# Changing a nanobody against a Brachymonas helix-hairpin-helix protein

The target is a helix-hairpin-helix domain-containing protein from Brachymonas, or possibly one domain of it.

Target sequence: MSPALGPSVFPDAERERLLALKGVGPAVLLRLEQTGHAPLAALVGADPVEIVAEIADLMRSSCWKNNPHAIRAIGSAIDLANLQHEEGQA

Starting nanobody, numbered sequentially: QVQLAESGGGLVQAGGSLRLSCAASGRDVEWRRMGWFRQAPGKERDFVAGIDVRDGSTYYADSVKGRFTITRDNYKNTLYLQMDSLKPEDTAVYYCKGSYRRLDTGSFGFVWGQGTLVTVSS

This is the structural model for those sequences.
């Protein structure tokens, strides 16, 4: 058990880009950070359904489980991560 | 009980190499994504490298690409990070993270290791 670890965080530049996405607000960013899905490089190639499930488990809440709004929001964050990754490969 | 335990940290001179290990344990879990993160003094935790256990795909932060290699031994349930051409800016506590699915319930979870210190002297 290692409860003292601070979460990974999104740098300000990434946070700005993420907050511009529909459905992606501070709560979504916090949950991504708490589950180790920050910075954007940590999201490359991820499955949004699996991330939403991790967040639901963290929160012990069914509100996130299979929630289509949450899946779309997380999917948008992953798309941004994939785009940023592809741009770095050019 | 699902746990990760890092080892292999230490002091190394710039240009040197080091290999970190992360032993994964737990009954009735299926590991899905695993990765390495690091946290330098006074900084936030950064992503270093990740691997998708199911298809073997790997992902790296730009700052380590070409120098670090993530691998996994499925038989030993151990994640590795080979670090070559080390630089003083690589100095950090390195943590492994594992995401998993519980086979008995189908529930997803994740866990962090305790960390291992890597110090790269100039």
């Amino acid at each position: 058990m290692s409860p003292a670890l601070g979460p990974s965080v999104f740098p300000d530049a990434e946070r700005e880009r993420l907050l511009a996405l529909k459905g992606v607000g501070p709560a979504v960013l916090l949950r991504l950070e708490q589950t180790g899905h920050a910075p954007l490089a940590a999201l490359v190639g991820a499955d949004p359904v699996e991330i939403v499930a991790e967040i639901a488990d963290l929160m012990r809440s069914s509100c996130w489980k299979n929630n289509p709004h949450a899946i779309r929001a997380i999917g948008s964050a992953i798309d941004l991560a994939n785009l940023q990754h592809e741009e770095g490969q050019a | 009980q699902v746990q990760l335990a890092e080892s292999g940290g230490g002091l190394v001179q710039a240009g040197g190499s080091l290999r970190l290990s992360c032993a994964a344990s737990g009954r009735d879990v299926e590991w899905r994504r695993m990765g390495w993160f690091r946290q330098a003094p006074g900084k936030e935790r950064d992503f270093v490298a990740g691997i998708d256990v199911r298809d073997g795909s790997t992902y790296y932060a730009d700052s380590v690409k070409g120098r670090f290699t993530i691998t996994r031994d499925n038989y030993k349930n151990t994640l590795y990070l080979q670090m070559d051409s080390l630089k003083p800016e690589d100095t950090a506590v390195y943590y492994c993270k594992g995401s998993y699915r519980r086979l008995d319930t189908g529930s997803f979870g994740f866990v962090w290791g305790q960390g291992t210190l890597v110090t790269v002297s100039s």

Every structure and binding outcome here comes from computation rather than experiment.

## Serine 99 to threonine, phenylalanine 108 to leucine

In the binder's CDR3 loop, Ser99 hydrogen-bonds to target Glu54, and Phe108 rests against target Glu50 and Ala53. With both changes, the nanobody is predicted to bind more loosely, so the starting design remains the parent sequence. No reliable model of the complex emerges, and neither change can be singled out.

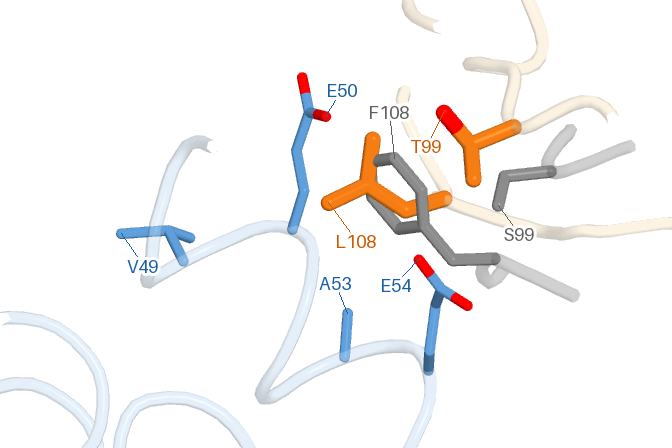
Phenylalanine 108 to leucine and serine 99 to threonine, with old side chains gray, new ones orange, and target residues including Glu50, Ala53 and Glu54 blue. Each close-up shows one of several predicted models, with close polar atoms joined by dashes; the text counts only contacts that most of the models share.

## Serine 99 to tyrosine, phenylalanine 110 to tyrosine

Ser99 shares target Glu54 with CDR3's Phe110, which also touches target Thr35 and Leu58. The modelled interaction suffers badly. The variant's placement is uncertain, though two enlarged side chains may crowd the target helix.

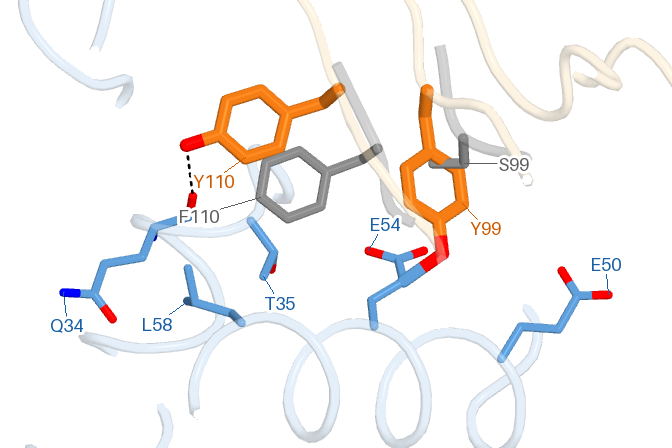
Tyrosines at binder positions 99 and 110, with target Thr35, Glu50, Glu54 and Leu58.

## Arginine 33 to aspartate, serine 99 to aspartate, phenylalanine 110 to leucine

Arg33, in CDR1, hydrogen-bonds to the target backbone at Val44 and Gly45, while binder Ser99 and Phe110 meet target Glu54. Predicted affinity sinks far below that of the parent sequence. There is no dependable pose, but aspartate cannot donate arginine's hydrogen bonds, which could be part of the cost.

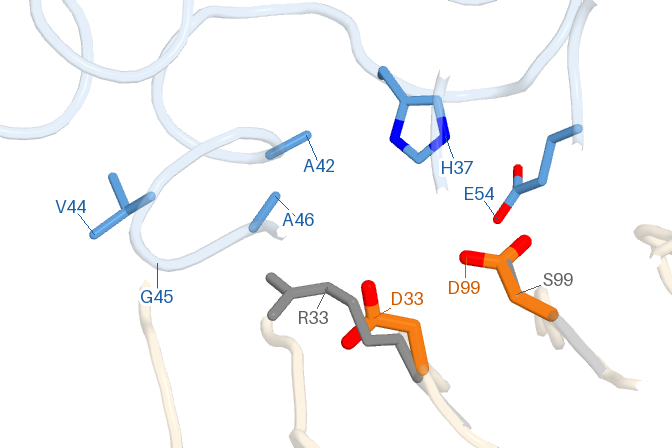
Aspartates at binder positions 33 and 99, overlaid on the parent pose, with target Val44, Gly45 and Glu54.

## Arginine 102 to tryptophan, phenylalanine 110 to tyrosine

Within CDR3, Arg102 has no lasting target contact, while Phe110 lies against target Thr35, Glu54 and Leu58. For computed binding, the pair is harmful. An added hydroxyl may suit that partly nonpolar patch poorly, but without a trustworthy structure either change could be responsible.

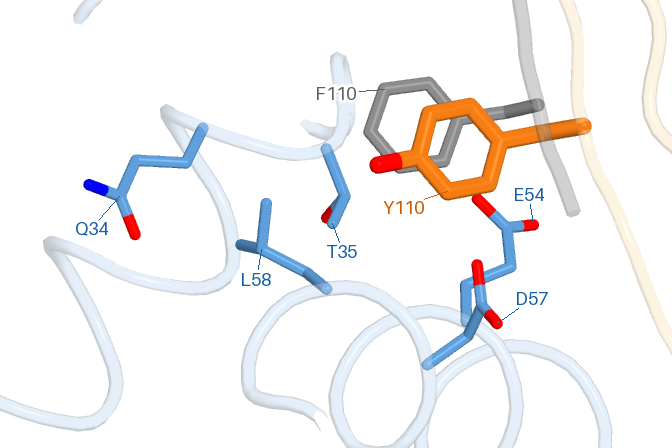
Phenylalanine 110 to tyrosine, with target Thr35, Glu54 and Leu58.

## Arginine 54 to asparagine, glycine 109 to tyrosine

The binder's Arg54, in CDR2, has no consistent partner, and its Gly109 only grazes target Glu54 and Asp57. These changes are predicted to be beneficial, and both enter the parent sequence.

Asn54 also lacks a partner, while Tyr109 leans on target Asp57. In the framework, Phe37 gains a contact, and Arg45, Tyr95 and Trp112 lose some. The ring's added surface may help, but its effect is not isolated.

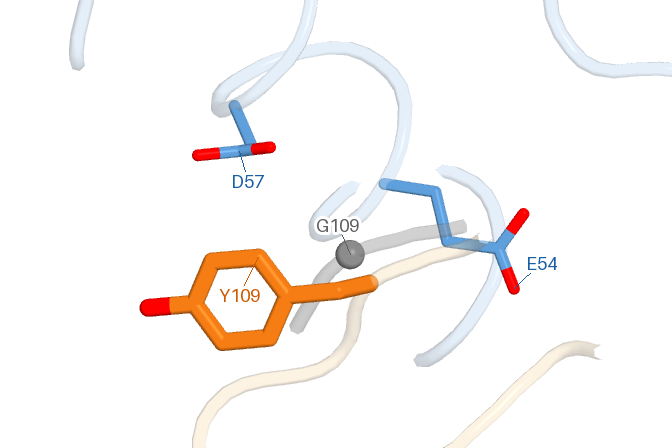
Glycine 109 to tyrosine, with target Glu54 and Asp57.

## Arginine 32 to tyrosine, phenylalanine 108 to histidine

Arg32, in CDR1, forms a salt bridge with target Glu50, which binder Phe108 also touches. This variant is expected to bind much like the parent sequence, which stays unchanged.

Tyr32 hydrogen-bonds to target Glu54, His108 makes a backbone hydrogen bond with target Asp57, and binder Arg101 takes over the salt bridge. Binder Tyr59 loses touch with target His85, so gains and losses may cancel.

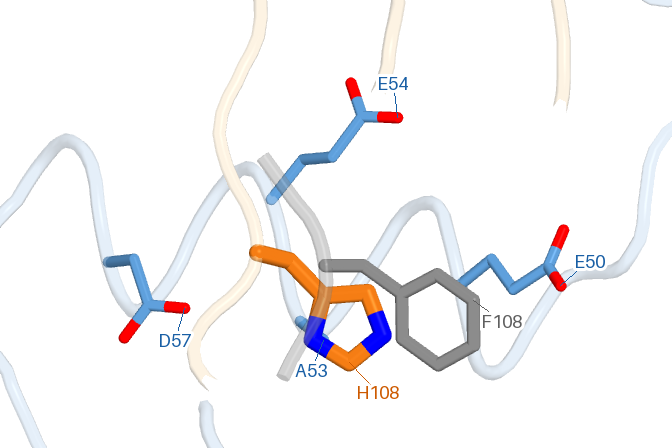
Phenylalanine 108 to histidine, with target Glu50, Ala53, Glu54 and Asp57.

## Serine 99 to tyrosine

Here only the binder's Ser99, hydrogen-bonded to target Glu54, is replaced. The predicted interaction suffers severely, and no convincing pose is found. Tyrosine alone accounts for this loss, probably because its ring is hard to fit without moving the binder.

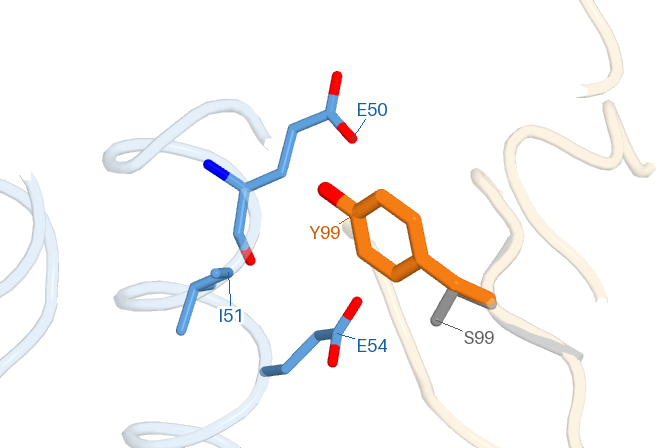
Serine 99 to tyrosine, overlaid on the parent pose, with target Glu50, Ile51 and Glu54.

## Aspartate 52 to asparagine, phenylalanine 108 to histidine

Asp52, in CDR2, brushes target Gly45, and binder Phe108 covers target Glu50 and Ala53. Computed affinity rises above that of the parent sequence, and both changes are carried forward.

Asn52 remains a marginal contact. His108 keeps the old ring's partners and adds target Glu54 and the backbone bond with Asp57, while binder Tyr95 regains target Leu5. A polar ring and one less negative charge plausibly suit this acidic surface.

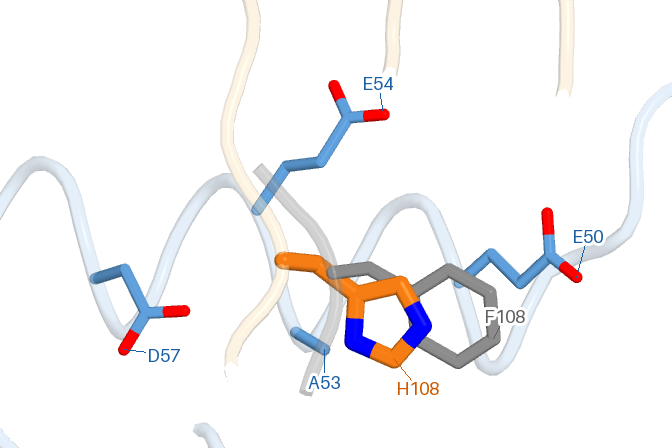
Phenylalanine 108 to histidine, beside target Glu50, Ala53, Glu54 and Asp57.

## Asparagine 52 to leucine, serine 99 to asparagine

Binder Asn52 skims target Gly45, and binder Ser99 bonds to target Glu54. For predicted binding, this pair is very harmful.

Locally, little looks amiss: Leu52 settles against Gly45, and Asn99 keeps the bond to Glu54. However, binder Arg33 abandons the target backbone at Val44 and Gly45 for His37, a rearrangement that may explain the loss.

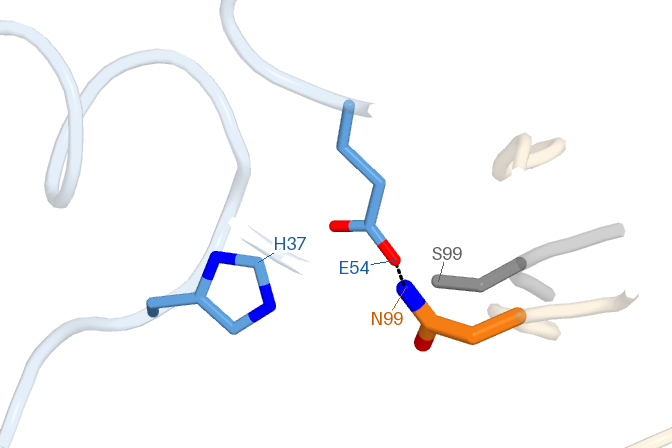
Serine 99 to asparagine, with target His37 and Glu54.

## Arginine 33 to phenylalanine, tyrosine 59 to aspartate, lysine 97 to leucine

Binder Arg33 bonds to the target backbone at Ala42, Val44 and Gly45, and CDR3's Lys97 does so at Thr35 and Gly36. Tyr59, in CDR2, touches target Val44. The combination is predicted to be strongly detrimental. Its pose is unresolved, but neither phenylalanine nor leucine can supply those hydrogen bonds, a likely contributor.

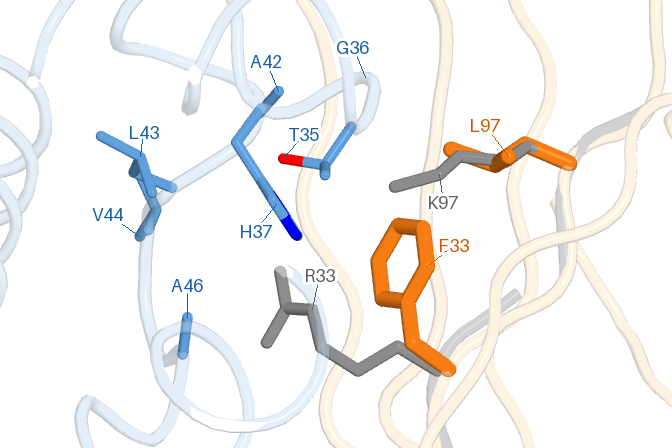
Arginine 33 to phenylalanine and lysine 97 to leucine, overlaid on the parent pose, with target Thr35, Gly36, Ala42 and Val44.

## Arginine 32 to tyrosine

Binder Arg32 still pairs with target Glu50. With this single change, the nanobody is predicted to bind more tightly, and Tyr32 joins the parent sequence.

The ring lies against Glu50 and hydrogen-bonds to target Glu54, while binder Arg101 supplies the salt bridge. This apparently outweighs Arg33's lost bond to target Gly45. The earlier, neutral variant with Tyr32 and His108 lacks only Asn52, suggesting that this residue matters despite its faint contact.

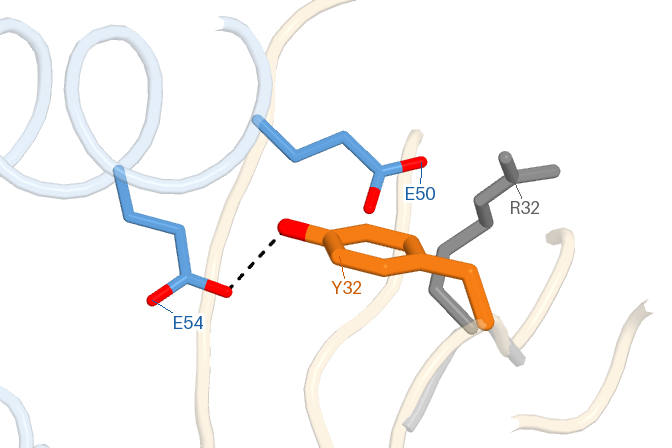
Arginine 32 to tyrosine, with target Glu50 and Glu54.

## Serine 99 to aspartate, arginine 102 to asparagine, tyrosine 109 to glycine

In CDR3, Ser99 bonds to target Glu54, Tyr109 now only grazes it, and Arg102 has no stable partner. The computed interaction suffers greatly. With no reliable pose, contacts cannot show which change is responsible.

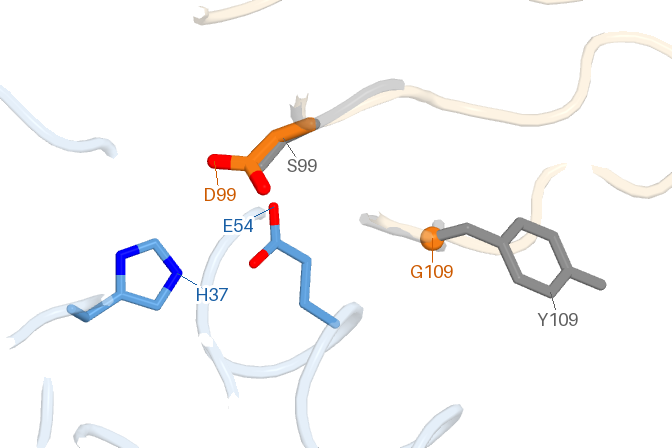
Serine 99 to aspartate and tyrosine 109 to glycine, overlaid on the parent pose, with target His37 and Glu54.

## Aspartate 28 to threonine, serine 99 to aspartate, tyrosine 109 to glycine

Asp28, in CDR1, makes no regular target contact, while binder Ser99 and Tyr109 sit by target Glu54. Predicted affinity rises, and this variant becomes the parent sequence.

The contacts do not explain why. Thr28 has no partner, Gly109 hardly reaches the target, and Asp99 presses against the like-charged Glu54. Unlike the previous variant, this one keeps Arg102 and drops Asp28, so preserving overall charge may be what makes Asp99 tolerable.

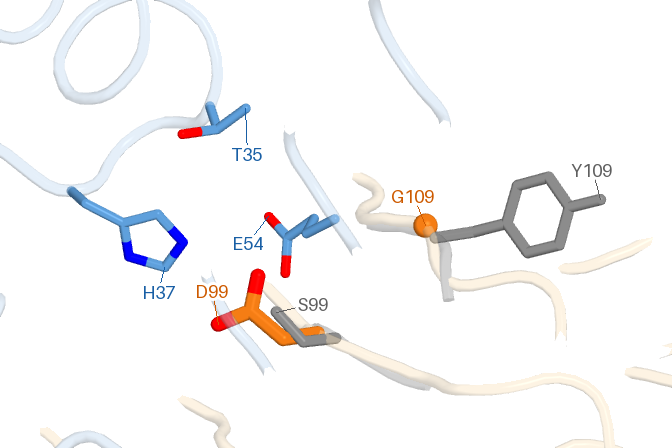
Serine 99 to aspartate and tyrosine 109 to glycine, with target Thr35, His37 and Glu54.

## Tyrosine 32 to glycine, tyrosine 59 to aspartate

Binder Tyr32 engages target Glu50 and Glu54, and binder Tyr59 covers target Ala42 and Val44. For modelled binding, the changes are very harmful. No clear pose emerges, but removing both rings and putting a charge beside nonpolar residues probably weakens both patches.

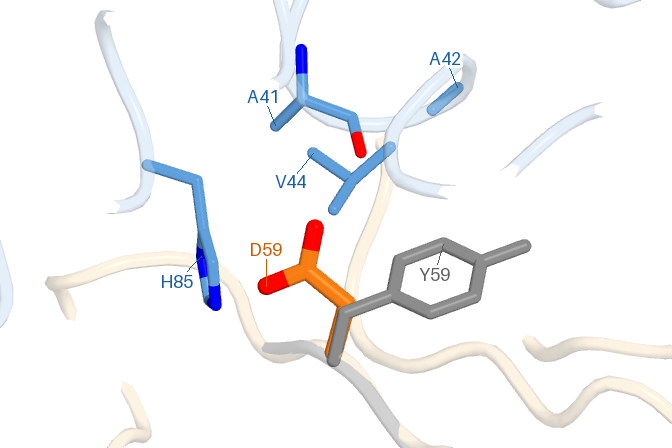
Tyrosine 59 to aspartate, overlaid on the parent pose, with target Ala41, Ala42, Val44 and His85.

## Tyrosine 32 to arginine, tyrosine 59 to proline, aspartate 99 to tryptophan

Binder Tyr32 and Asp99 both meet target Glu54, while binder Tyr59 rests on target Ala42 and Val44. Together the changes are predicted to be detrimental.

Arg32 forms salt bridges with target Asp47 and Glu50, Pro59 touches target Ala41 and Val44, and Trp99 meets target His37 and bonds to Glu54. But the binder shifts, separating its Arg33, Phe37 and His108 from target Val44, Ala42 and Ala53, respectively. Those losses seem to outweigh the gains.

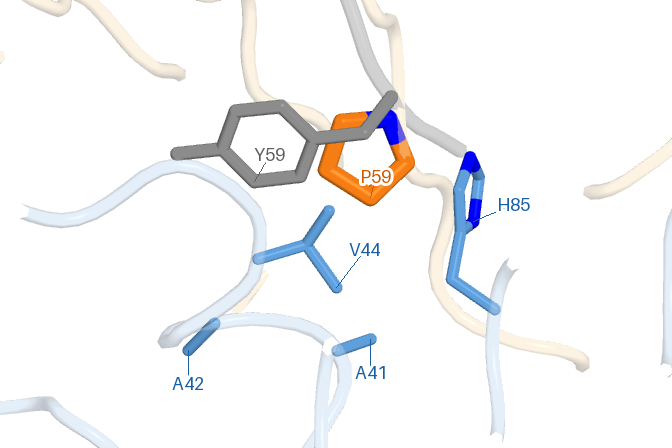
Tyrosine 59 to proline, with target Ala41, Ala42 and Val44.

## Tyrosine 32 to tryptophan, arginine 33 to tyrosine

In CDR1, Tyr32 bonds to target Glu54, and Arg33 to the target backbone at Ala42 and Val44. This variant is expected to bind far more loosely. It cannot be placed with confidence, perhaps because the bulky rings fail to reproduce those hydrogen bonds.

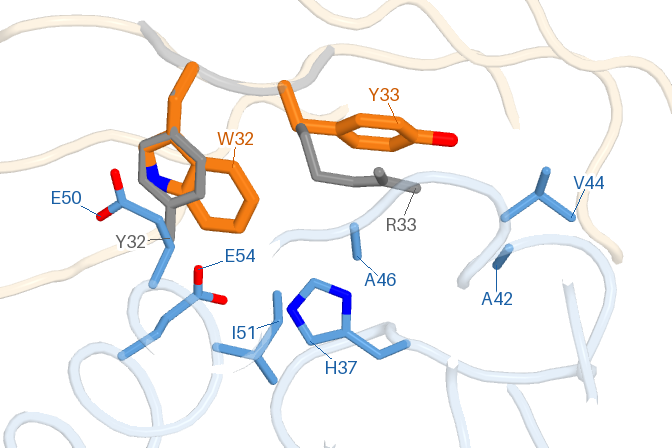
Tyrosine 32 to tryptophan and arginine 33 to tyrosine, overlaid on the parent pose, with target Ala42, Val44, Glu50 and Glu54.

## The resulting design

The best design carries Thr28, Tyr32, Asn52, Asn54, Asp99 and His108, with position 109 back to glycine. Its interface is confidently modelled, and its predicted binding is far better than the starting nanobody's.

Final sequence: QVQLAESGGGLVQAGGSLRLSCAASGRTVEWYRMGWFRQAPGKERDFVAGINVNDGSTYYADSVKGRFTITRDNYKNTLYLQMDSLKPEDTAVYYCKGDYRRLDTGSHGFVWGQGTLVTVSS

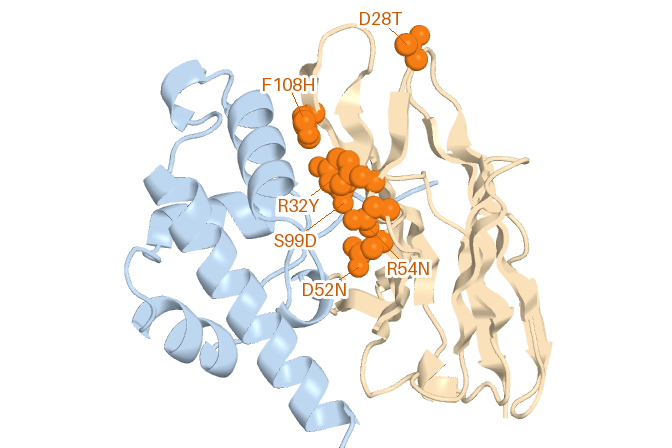
The final complex, with the target pale blue, the binder pale orange and side chains that differ from the start as orange spheres.

## What this target wants

Along the target's acidic helix, from Glu50 to Asp57, the predictions favor polar rings at binder positions 32 and 108, supported by positive Lys97 and Arg101 and the nonpolar ring of Phe110.

At the target's Ala42 and Val44, they favor arginine at binder position 33 to bond with the backbone, surrounded by aromatic Phe37, Phe47 and Tyr59. Framework residues Gln39, Glu44, Arg45 and Tyr95, never varied here, hold the target's Leu5 to Val9 loop.

The clearest thing to avoid is tyrosine at binder position 99, where the favored designs carry serine or, in one setting, aspartate. Every variant replacing binder Arg33, Tyr59, Lys97, Arg102 or Phe110 is also predicted to bind worse, although always alongside other changes. More tentatively, the predictions favor keeping the binder from becoming too negative, even at positions that scarcely meet the target.